# Mutating an antibody against a Corynebacterium primase C-terminal 1 domain-containing protein

An arginine on a helix sits at the center of this site, offering both a positive charge and a long stem to pack against. It belongs to the target, a primase C-terminal 1 domain-containing protein from Corynebacterium, and the binder is an antibody Fv. All structures and outcomes here come from computation, with no experimental check.

Target sequence: MWGETHPAEAAYYANIAVHRGWHVAADRAMGYLANTGREFTADDLRRLLDQAGDPTTPNAYGGLLMAWSRRGIIRKTGYRCSTQPKRHGGVNAVWVGTK

Starting design: VH: EVQLVQSGPELKKPGASVKVSCKASGYTSTIPSMNWVRQAPGQGLEWMGWIFKSFSEPTYADDFKGRFVFSLDTSVSTAYLQISSLKAEDTAVYYCERALQDINWGQGTLVTVSS VL: DIQVTQSPSSLSASVGDRVTITCITSTDTNGLINWYQQKPGKVPKLLISGATTLSPGVPSRFSGSGSGTDFTLTISSLQPEDVATYYCLQFLRLPWTFGQGTKVEIK

Numbering is sequential along each chain, with no antibody scheme applied. The arginine is target R28. Each variant is made from the running best, initially the starting design, and compared with it.

## 1. What do heavy-chain W50F and light-chain G31V, S49L and L94I do together?

Result: The set is predicted to destabilize the complex severely and is dropped. Beforehand, heavy-chain W50 rests on target Y32, light-chain S49 and L94 touch target V24 and N35 respectively, and light-chain G31 has no regular partner. The variant has no reliable placement, and no single mutation can be blamed.

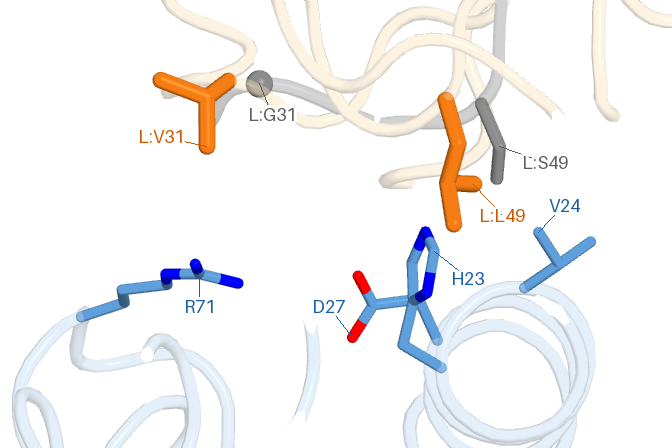
Light-chain S49L and G31V with target H23, V24, D27 and R71; in the close-ups, old side chains are gray, new ones orange and target residues blue. Only one of the repeated predictions is pictured each time, with dashes for its possible hydrogen bonds; the discussion ignores those that don't recur across predictions.

## 2. How does heavy-chain D102Q in CDR-H3 fare?

Result: The variant is predicted to bind more weakly and is set aside. D102 packs against target R28 and forms a salt bridge with it. Glutamine can hydrogen bond but has no charge, which probably explains the loss, although its own contacts cannot be modelled with confidence.

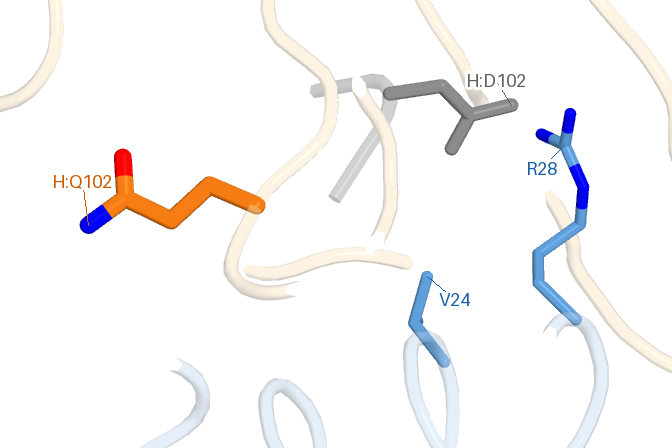
Heavy-chain D102Q overlaid on the earlier pose, with target V24 and R28.

## 3. What comes of heavy-chain A99S in CDR-H3?

Result: This mutation is predicted to impair binding and is not kept. A99 hydrogen bonds to target R28 through its backbone, which serine could also do. The added hydroxyl may suit this spot less well than a nonpolar side chain, but the variant's pose is too uncertain to tell.

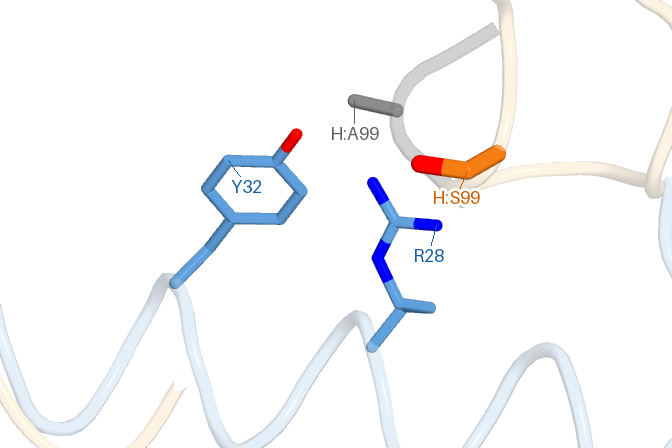
Heavy-chain A99S overlaid on the earlier pose, with target R28 and Y32.

## 4. What about heavy-chain F52W and A99W with light-chain L32M and R93Q?

Result: The variant is predicted to bind far more weakly and is discarded. In the running best, heavy-chain F52 and A99 meet target L48 and R28, while light-chain L32 and R93 meet target W68 and K99. No dependable pose emerges afterward. The tryptophans could crowd the interface, or the arginine could be missed; the causes cannot be separated here.

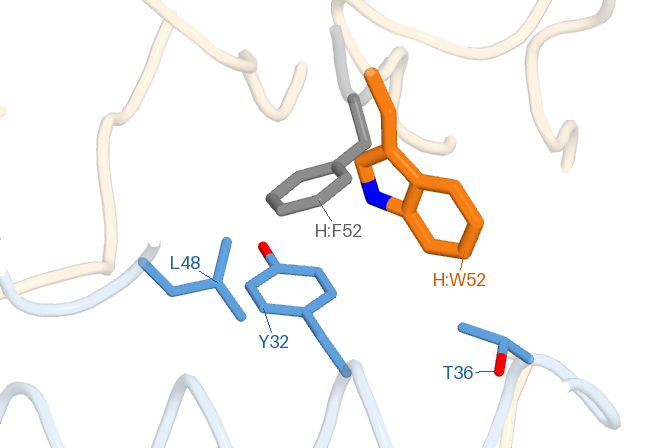
Heavy-chain F52W overlaid on the earlier pose, with target Y32, T36 and L48.

## 5. What does light-chain L94V do in CDR-L3?

Result: It is predicted to stabilize the complex, and this variant becomes the running best. Like leucine, valine packs against target N35 and hydrogen bonds to it through the backbone. Heavy-chain W50 now reaches the same asparagine, so the shorter side chain may let both chains close in around it.

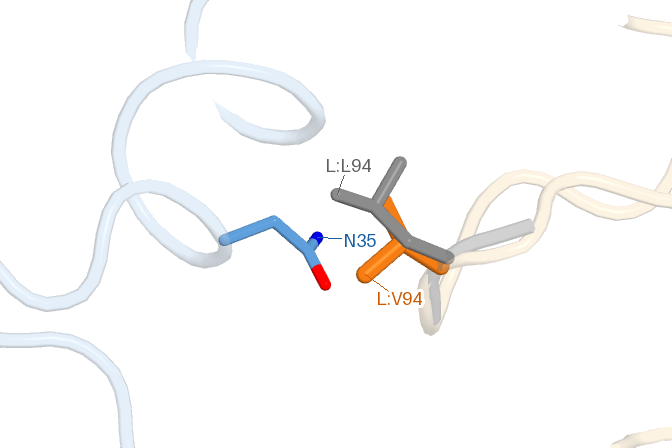
Light-chain L94V with target N35.

## 6. How does heavy-chain Q101L in CDR-H3 compare?

Result: The mutation is predicted to impair binding sharply and is dropped. Glutamine hydrogen bonds to the backbone of target Q51, whereas leucine only packs against target Q51 and A52. Elsewhere, heavy-chain F55 gains target Y32, but light-chain N30 loses its hydrogen bonds to target R71. The backbone of this target loop seems to favor a polar partner, though the distant loss may contribute too.

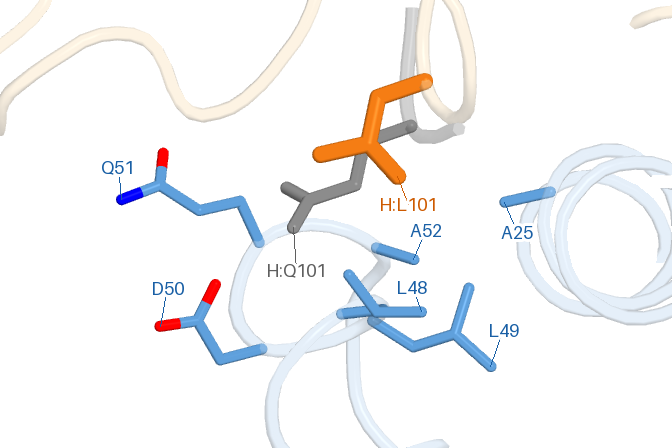
Heavy-chain Q101L with target A25 and L48 through A52.

## 7. What is the effect of heavy-chain T28N in CDR-H1?

Result: The variant is predicted to bind more weakly, so threonine stays. T28 has no lasting target contact, and asparagine merely grazes target Q51. Heavy-chain F55 picks up target Y32, but heavy-chain Y27 and Q101 let go of target Q51, and light-chain W96 leaves target R28. The cost appears to be indirect, arising from disturbed contacts elsewhere.

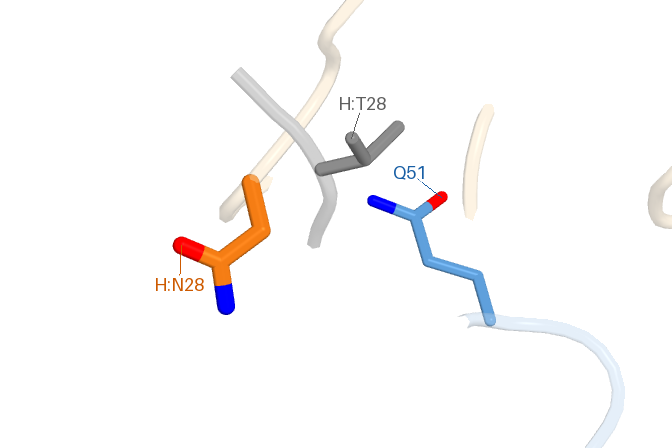
Heavy-chain T28N with target Q51.

## 8. How do heavy-chain W50V and F55H fare with light-chain L92F and V94H?

Result: Together they are predicted to destabilize the complex greatly, and the variant is discarded. Heavy-chain W50 had covered target Y32 and N35, and heavy-chain F55 target L33, T36 and R38. Light-chain L92 and V94 had held target N35 through their backbones. The variant cannot be placed with confidence. Losing the broad tryptophan ring is one plausible cause, but it is not tested alone.

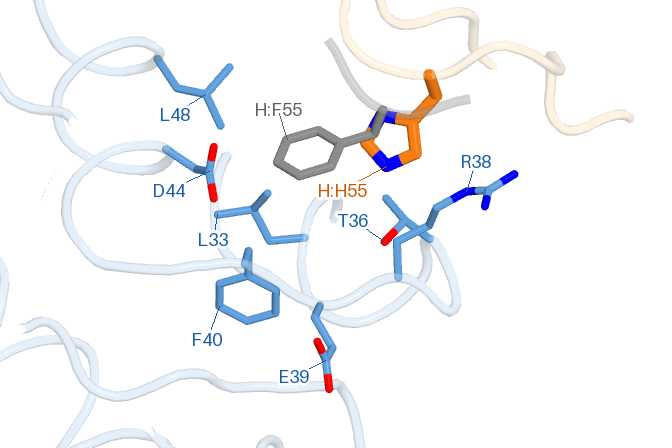
Heavy-chain F55H overlaid on the earlier pose, with target L33, T36, R38, E39, F40, D44 and L48.

## 9. What follows from heavy-chain F52L, E57Q and L100S with light-chain L92F?

Result: The combination is predicted to improve binding, and all four mutations enter the running best. Heavy-chain position 52 trades target L33, T36 and L48 for Y32. Heavy-chain S100 gives up leucine's packing on target R28, A29, Y32 and L48, while position 57 stays out of contact. Light-chain F92 keeps the backbone bond to target N35 and the packing on I73.

Heavy-chain Y27 and Q101 also lose their hold on target Q51, and heavy-chain F55 loses target T36. These mostly vanishing contacts do not explain the gain, and no one mutation can take the credit.

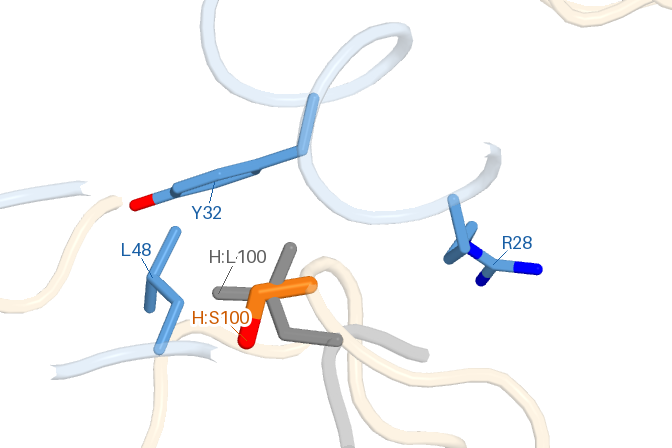
Heavy-chain L100S, with the old binder overlaid on the new pose, beside target R28, Y32 and L48.

## 10. What do heavy-chain A99L and Q101K do with light-chain S49A and T53L?

Result: Predicted binding is about the same, and the running best stands. Heavy-chain positions 99 and 101 had only brushed the target. Now L99 packs against target A25, R28, A29, Y32 and L48, K101 meets target G21 and A52, and heavy-chain F55 regains target T36. Light-chain A49 still touches target V24, while light-chain L53 keeps target R20 and H23 but lacks threonine's hydrogen bond to H23. Gains and losses may cancel; more packing need not mean a better design.

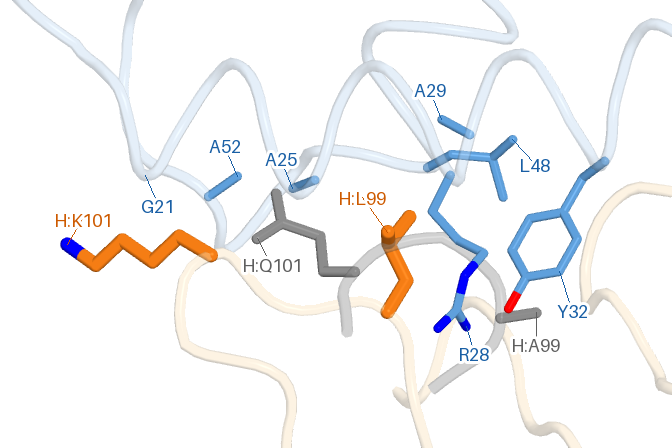
Heavy-chain A99L and Q101K, with the old binder overlaid on the new pose, beside target G21, A25, R28, A29, Y32, L48 and A52.

## 11. What does heavy-chain S54I change in CDR-H2?

Result: The variant is predicted to bind more tightly and takes over as the running best. Serine only skims target R38, but isoleucine packs against target D44, R47 and L48. Its branched hydrocarbon probably suits the leucine and the nonpolar stems of the charged residues on this helix. Heavy-chain F55 also recovers target T36, and light-chain R93 gains hydrogen bonds to the backbone of target T98 and K99.

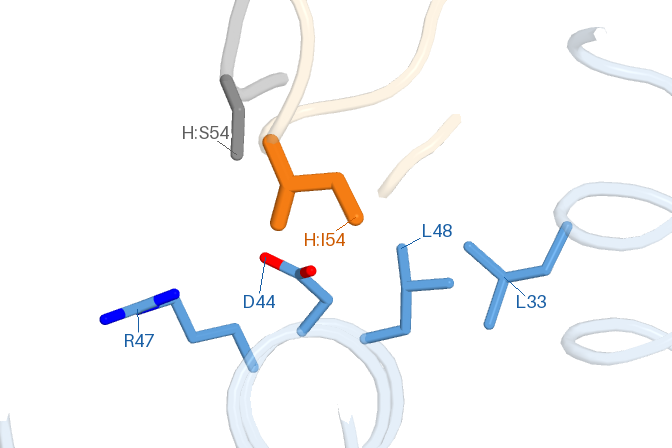
Heavy-chain S54I, with the old binder overlaid on the new pose, beside target L33, D44, R47 and L48.

## 12. How does light-chain R93I in CDR-L3 turn out?

Result: It is predicted to impair binding severely and is not kept. Arginine reaches the backbone of target T98 and K99, at the end of the sequence shown. Isoleucine is shorter and has no side-chain hydrogen-bond donor, which likely accounts for the loss. The variant yields no trustworthy pose.

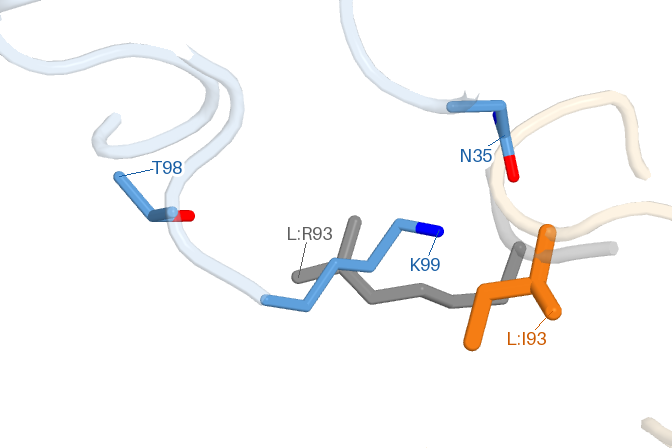
Light-chain R93I with target N35, T98 and K99.

## 13. What happens with light-chain N30W in CDR-L1?

Result: The mutation is predicted to destabilize the complex, so asparagine remains. N30 hydrogen bonds with both the backbone and side chain of target R71 and touches target I73. Tryptophan packs against both residues without those bonds. Heavy-chain T28 gains target Q51, heavy-chain I54 loses target D44, and light-chain F91 shifts from target G31 to R28. The larger surface apparently cannot replace well-matched polar contacts.

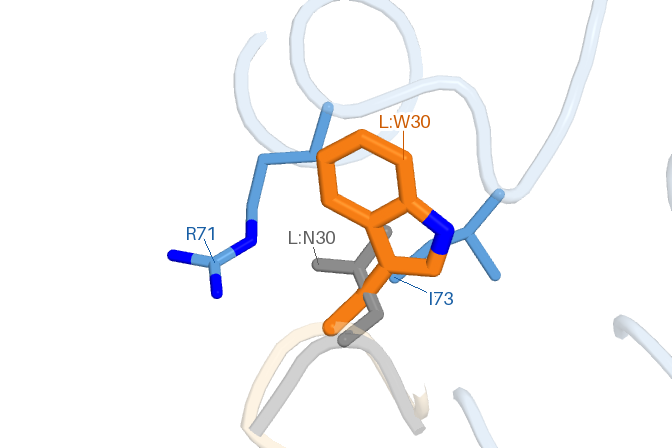
Light-chain N30W with target R71 and I73.

## 14. And what about light-chain R93S?

Result: This variant is predicted to bind much more weakly and is dropped. Serine makes no stable contact where arginine had bonded to target T98 and K99. The pose moves, light-chain L54 loses its backbone bond to target R20, and light-chain F91 leaves target G31. Taken with R93I, this suggests that polarity alone is not enough and that arginine's reach, and perhaps its charge, matter.

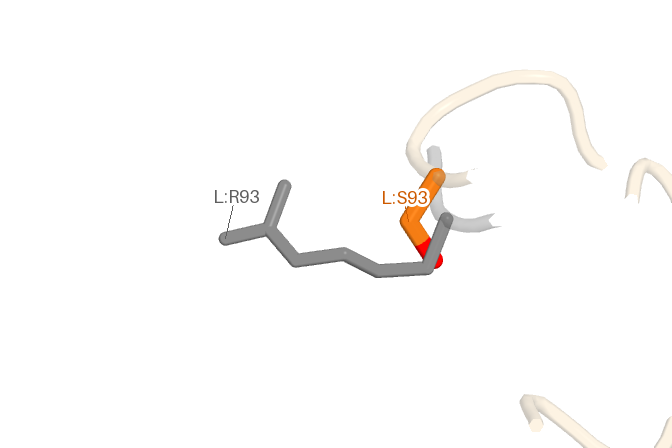
Light-chain R93S, with the old binder overlaid on the new pose.

## 15. What does heavy-chain F55L do in CDR-H2?

Result: Binding is predicted to be essentially unchanged, and phenylalanine is retained. The ring spans target L33, T36 and R38, while leucine touches only T36. The extra contacts seem to add little, so a smaller hydrophobic side chain can serve here.

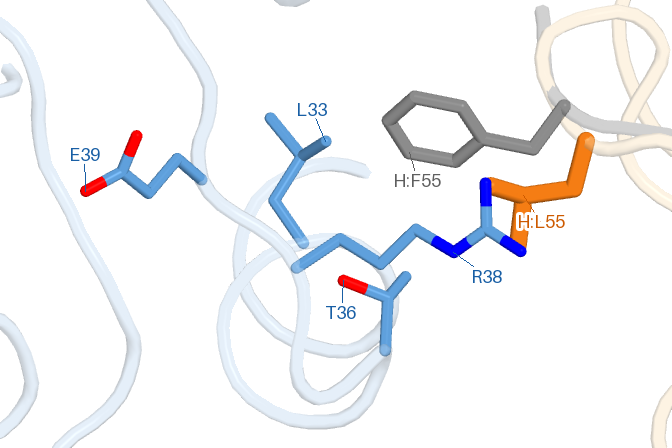
Heavy-chain F55L with target L33, T36, R38 and E39.

## 16. How does light-chain W96D in CDR-L3 fare?

Result: The mutation is predicted to destabilize the complex drastically and is discarded. W96 lies across target R28, G31 and Y32 on the central helix, and with aspartate no credible pose is found. An acid near an arginine may look attractive, but this one probably leaves a gap and puts a charge where a broad ring fits.

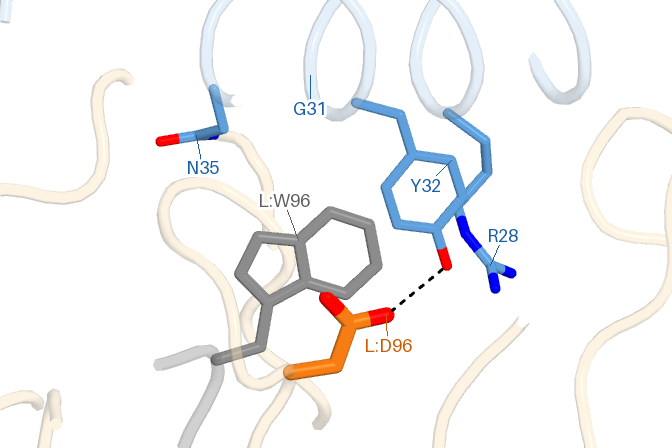
Light-chain W96D with target R28, G31, Y32 and N35.

## 17. What comes of heavy-chain K53R in CDR-H2?

Result: The variant is predicted to bind more weakly, and lysine stays. K53 forms a salt bridge with target D50 and hydrogen bonds to the backbone of target R47. Arginine keeps only the salt bridge, and a new contact between light-chain L46 and target V24 does not compensate. Lysine's compact tip may be better shaped to serve both partners.

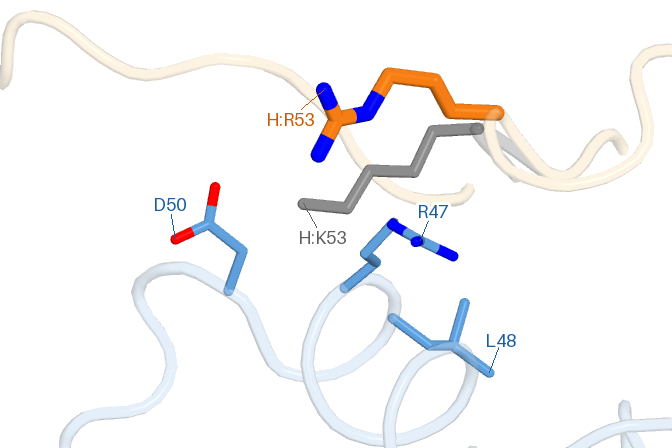
Heavy-chain K53R with target R47, L48 and D50.

## 18. What is the effect of heavy-chain Y27Q in CDR-H1?

Result: Predicted binding stays roughly level, and the mutation is not carried forward. Tyrosine packs against target Q51, while glutamine has no consistent partner. Heavy-chain T30 and R98 form new hydrogen bonds to target Q51, which may make up for the missing ring.

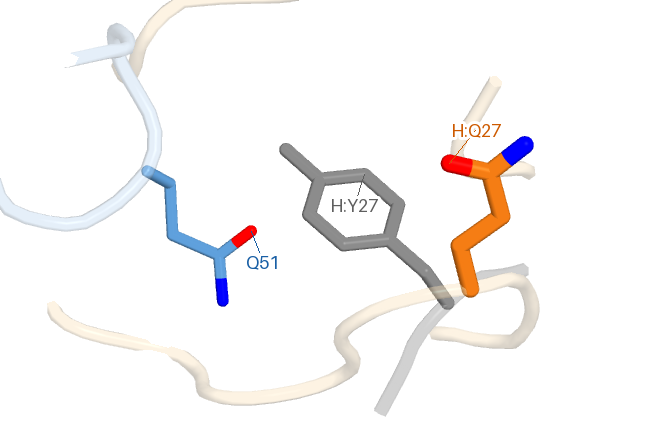
Heavy-chain Y27Q with target Q51.

## The best design and what the target favors

The overall best is variant 11, which carries heavy-chain F52L, S54I, E57Q and L100S and light-chain L92F and L94V. It is predicted to bind far more tightly than the starting design, with a confidently modelled interface.

Final design: VH: EVQLVQSGPELKKPGASVKVSCKASGYTSTIPSMNWVRQAPGQGLEWMGWILKIFSQPTYADDFKGRFVFSLDTSVSTAYLQISSLKAEDTAVYYCERASQDINWGQGTLVTVSS VL: DIQVTQSPSSLSASVGDRVTITCITSTDTNGLINWYQQKPGKVPKLLISGATTLSPGVPSRFSGSGSGTDFTLTISSLQPEDVATYYCLQFFRVPWTFGQGTKVEIK

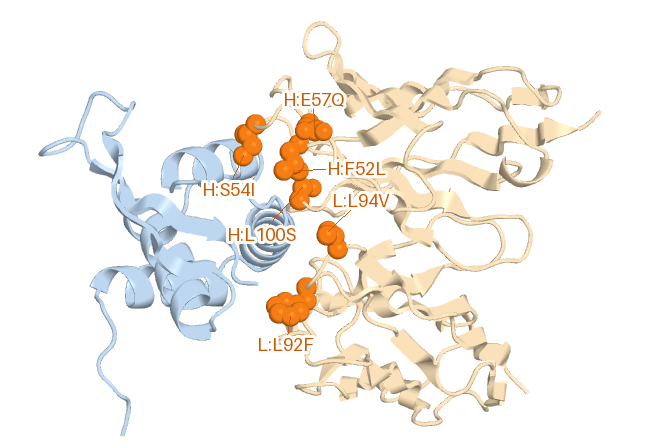
The final complex, with the target pale blue, the binder pale orange and side chains that differ from the start as orange spheres.

On the central helix, the predictions favor surrounding target R28 with both acidic and aromatic side chains. Heavy-chain E97 supplies the final salt bridge, and light-chain W96 covers target R28, G31 and Y32. Heavy-chain D102 is preferred to glutamine, judging from the starting design, although it makes no target contact in the final model. At target N35, they favor a compact valine at light-chain 94, alongside heavy-chain W50.

On the neighboring helix, they favor a hydrophobic residue at heavy-chain 54 against target D44, R47 and L48, with lysine at heavy-chain 53 reaching target D50. Toward the edges, they favor hydrogen-bonding side chains: light-chain N30 at target R71, light-chain R93 at target T98 and K99, and heavy-chain Q101 near target A52. The R93 contacts could differ if the full protein continues past this sequence.

Heavy-chain 27 and 55 each tolerate the smaller residue tried alone. The predictions argue against trading the edge hydrogen bonds for hydrophobic packing, shortening light-chain R93, putting an acid in place of light-chain W96, or assuming that a similar side chain, such as arginine for lysine, will do the same job.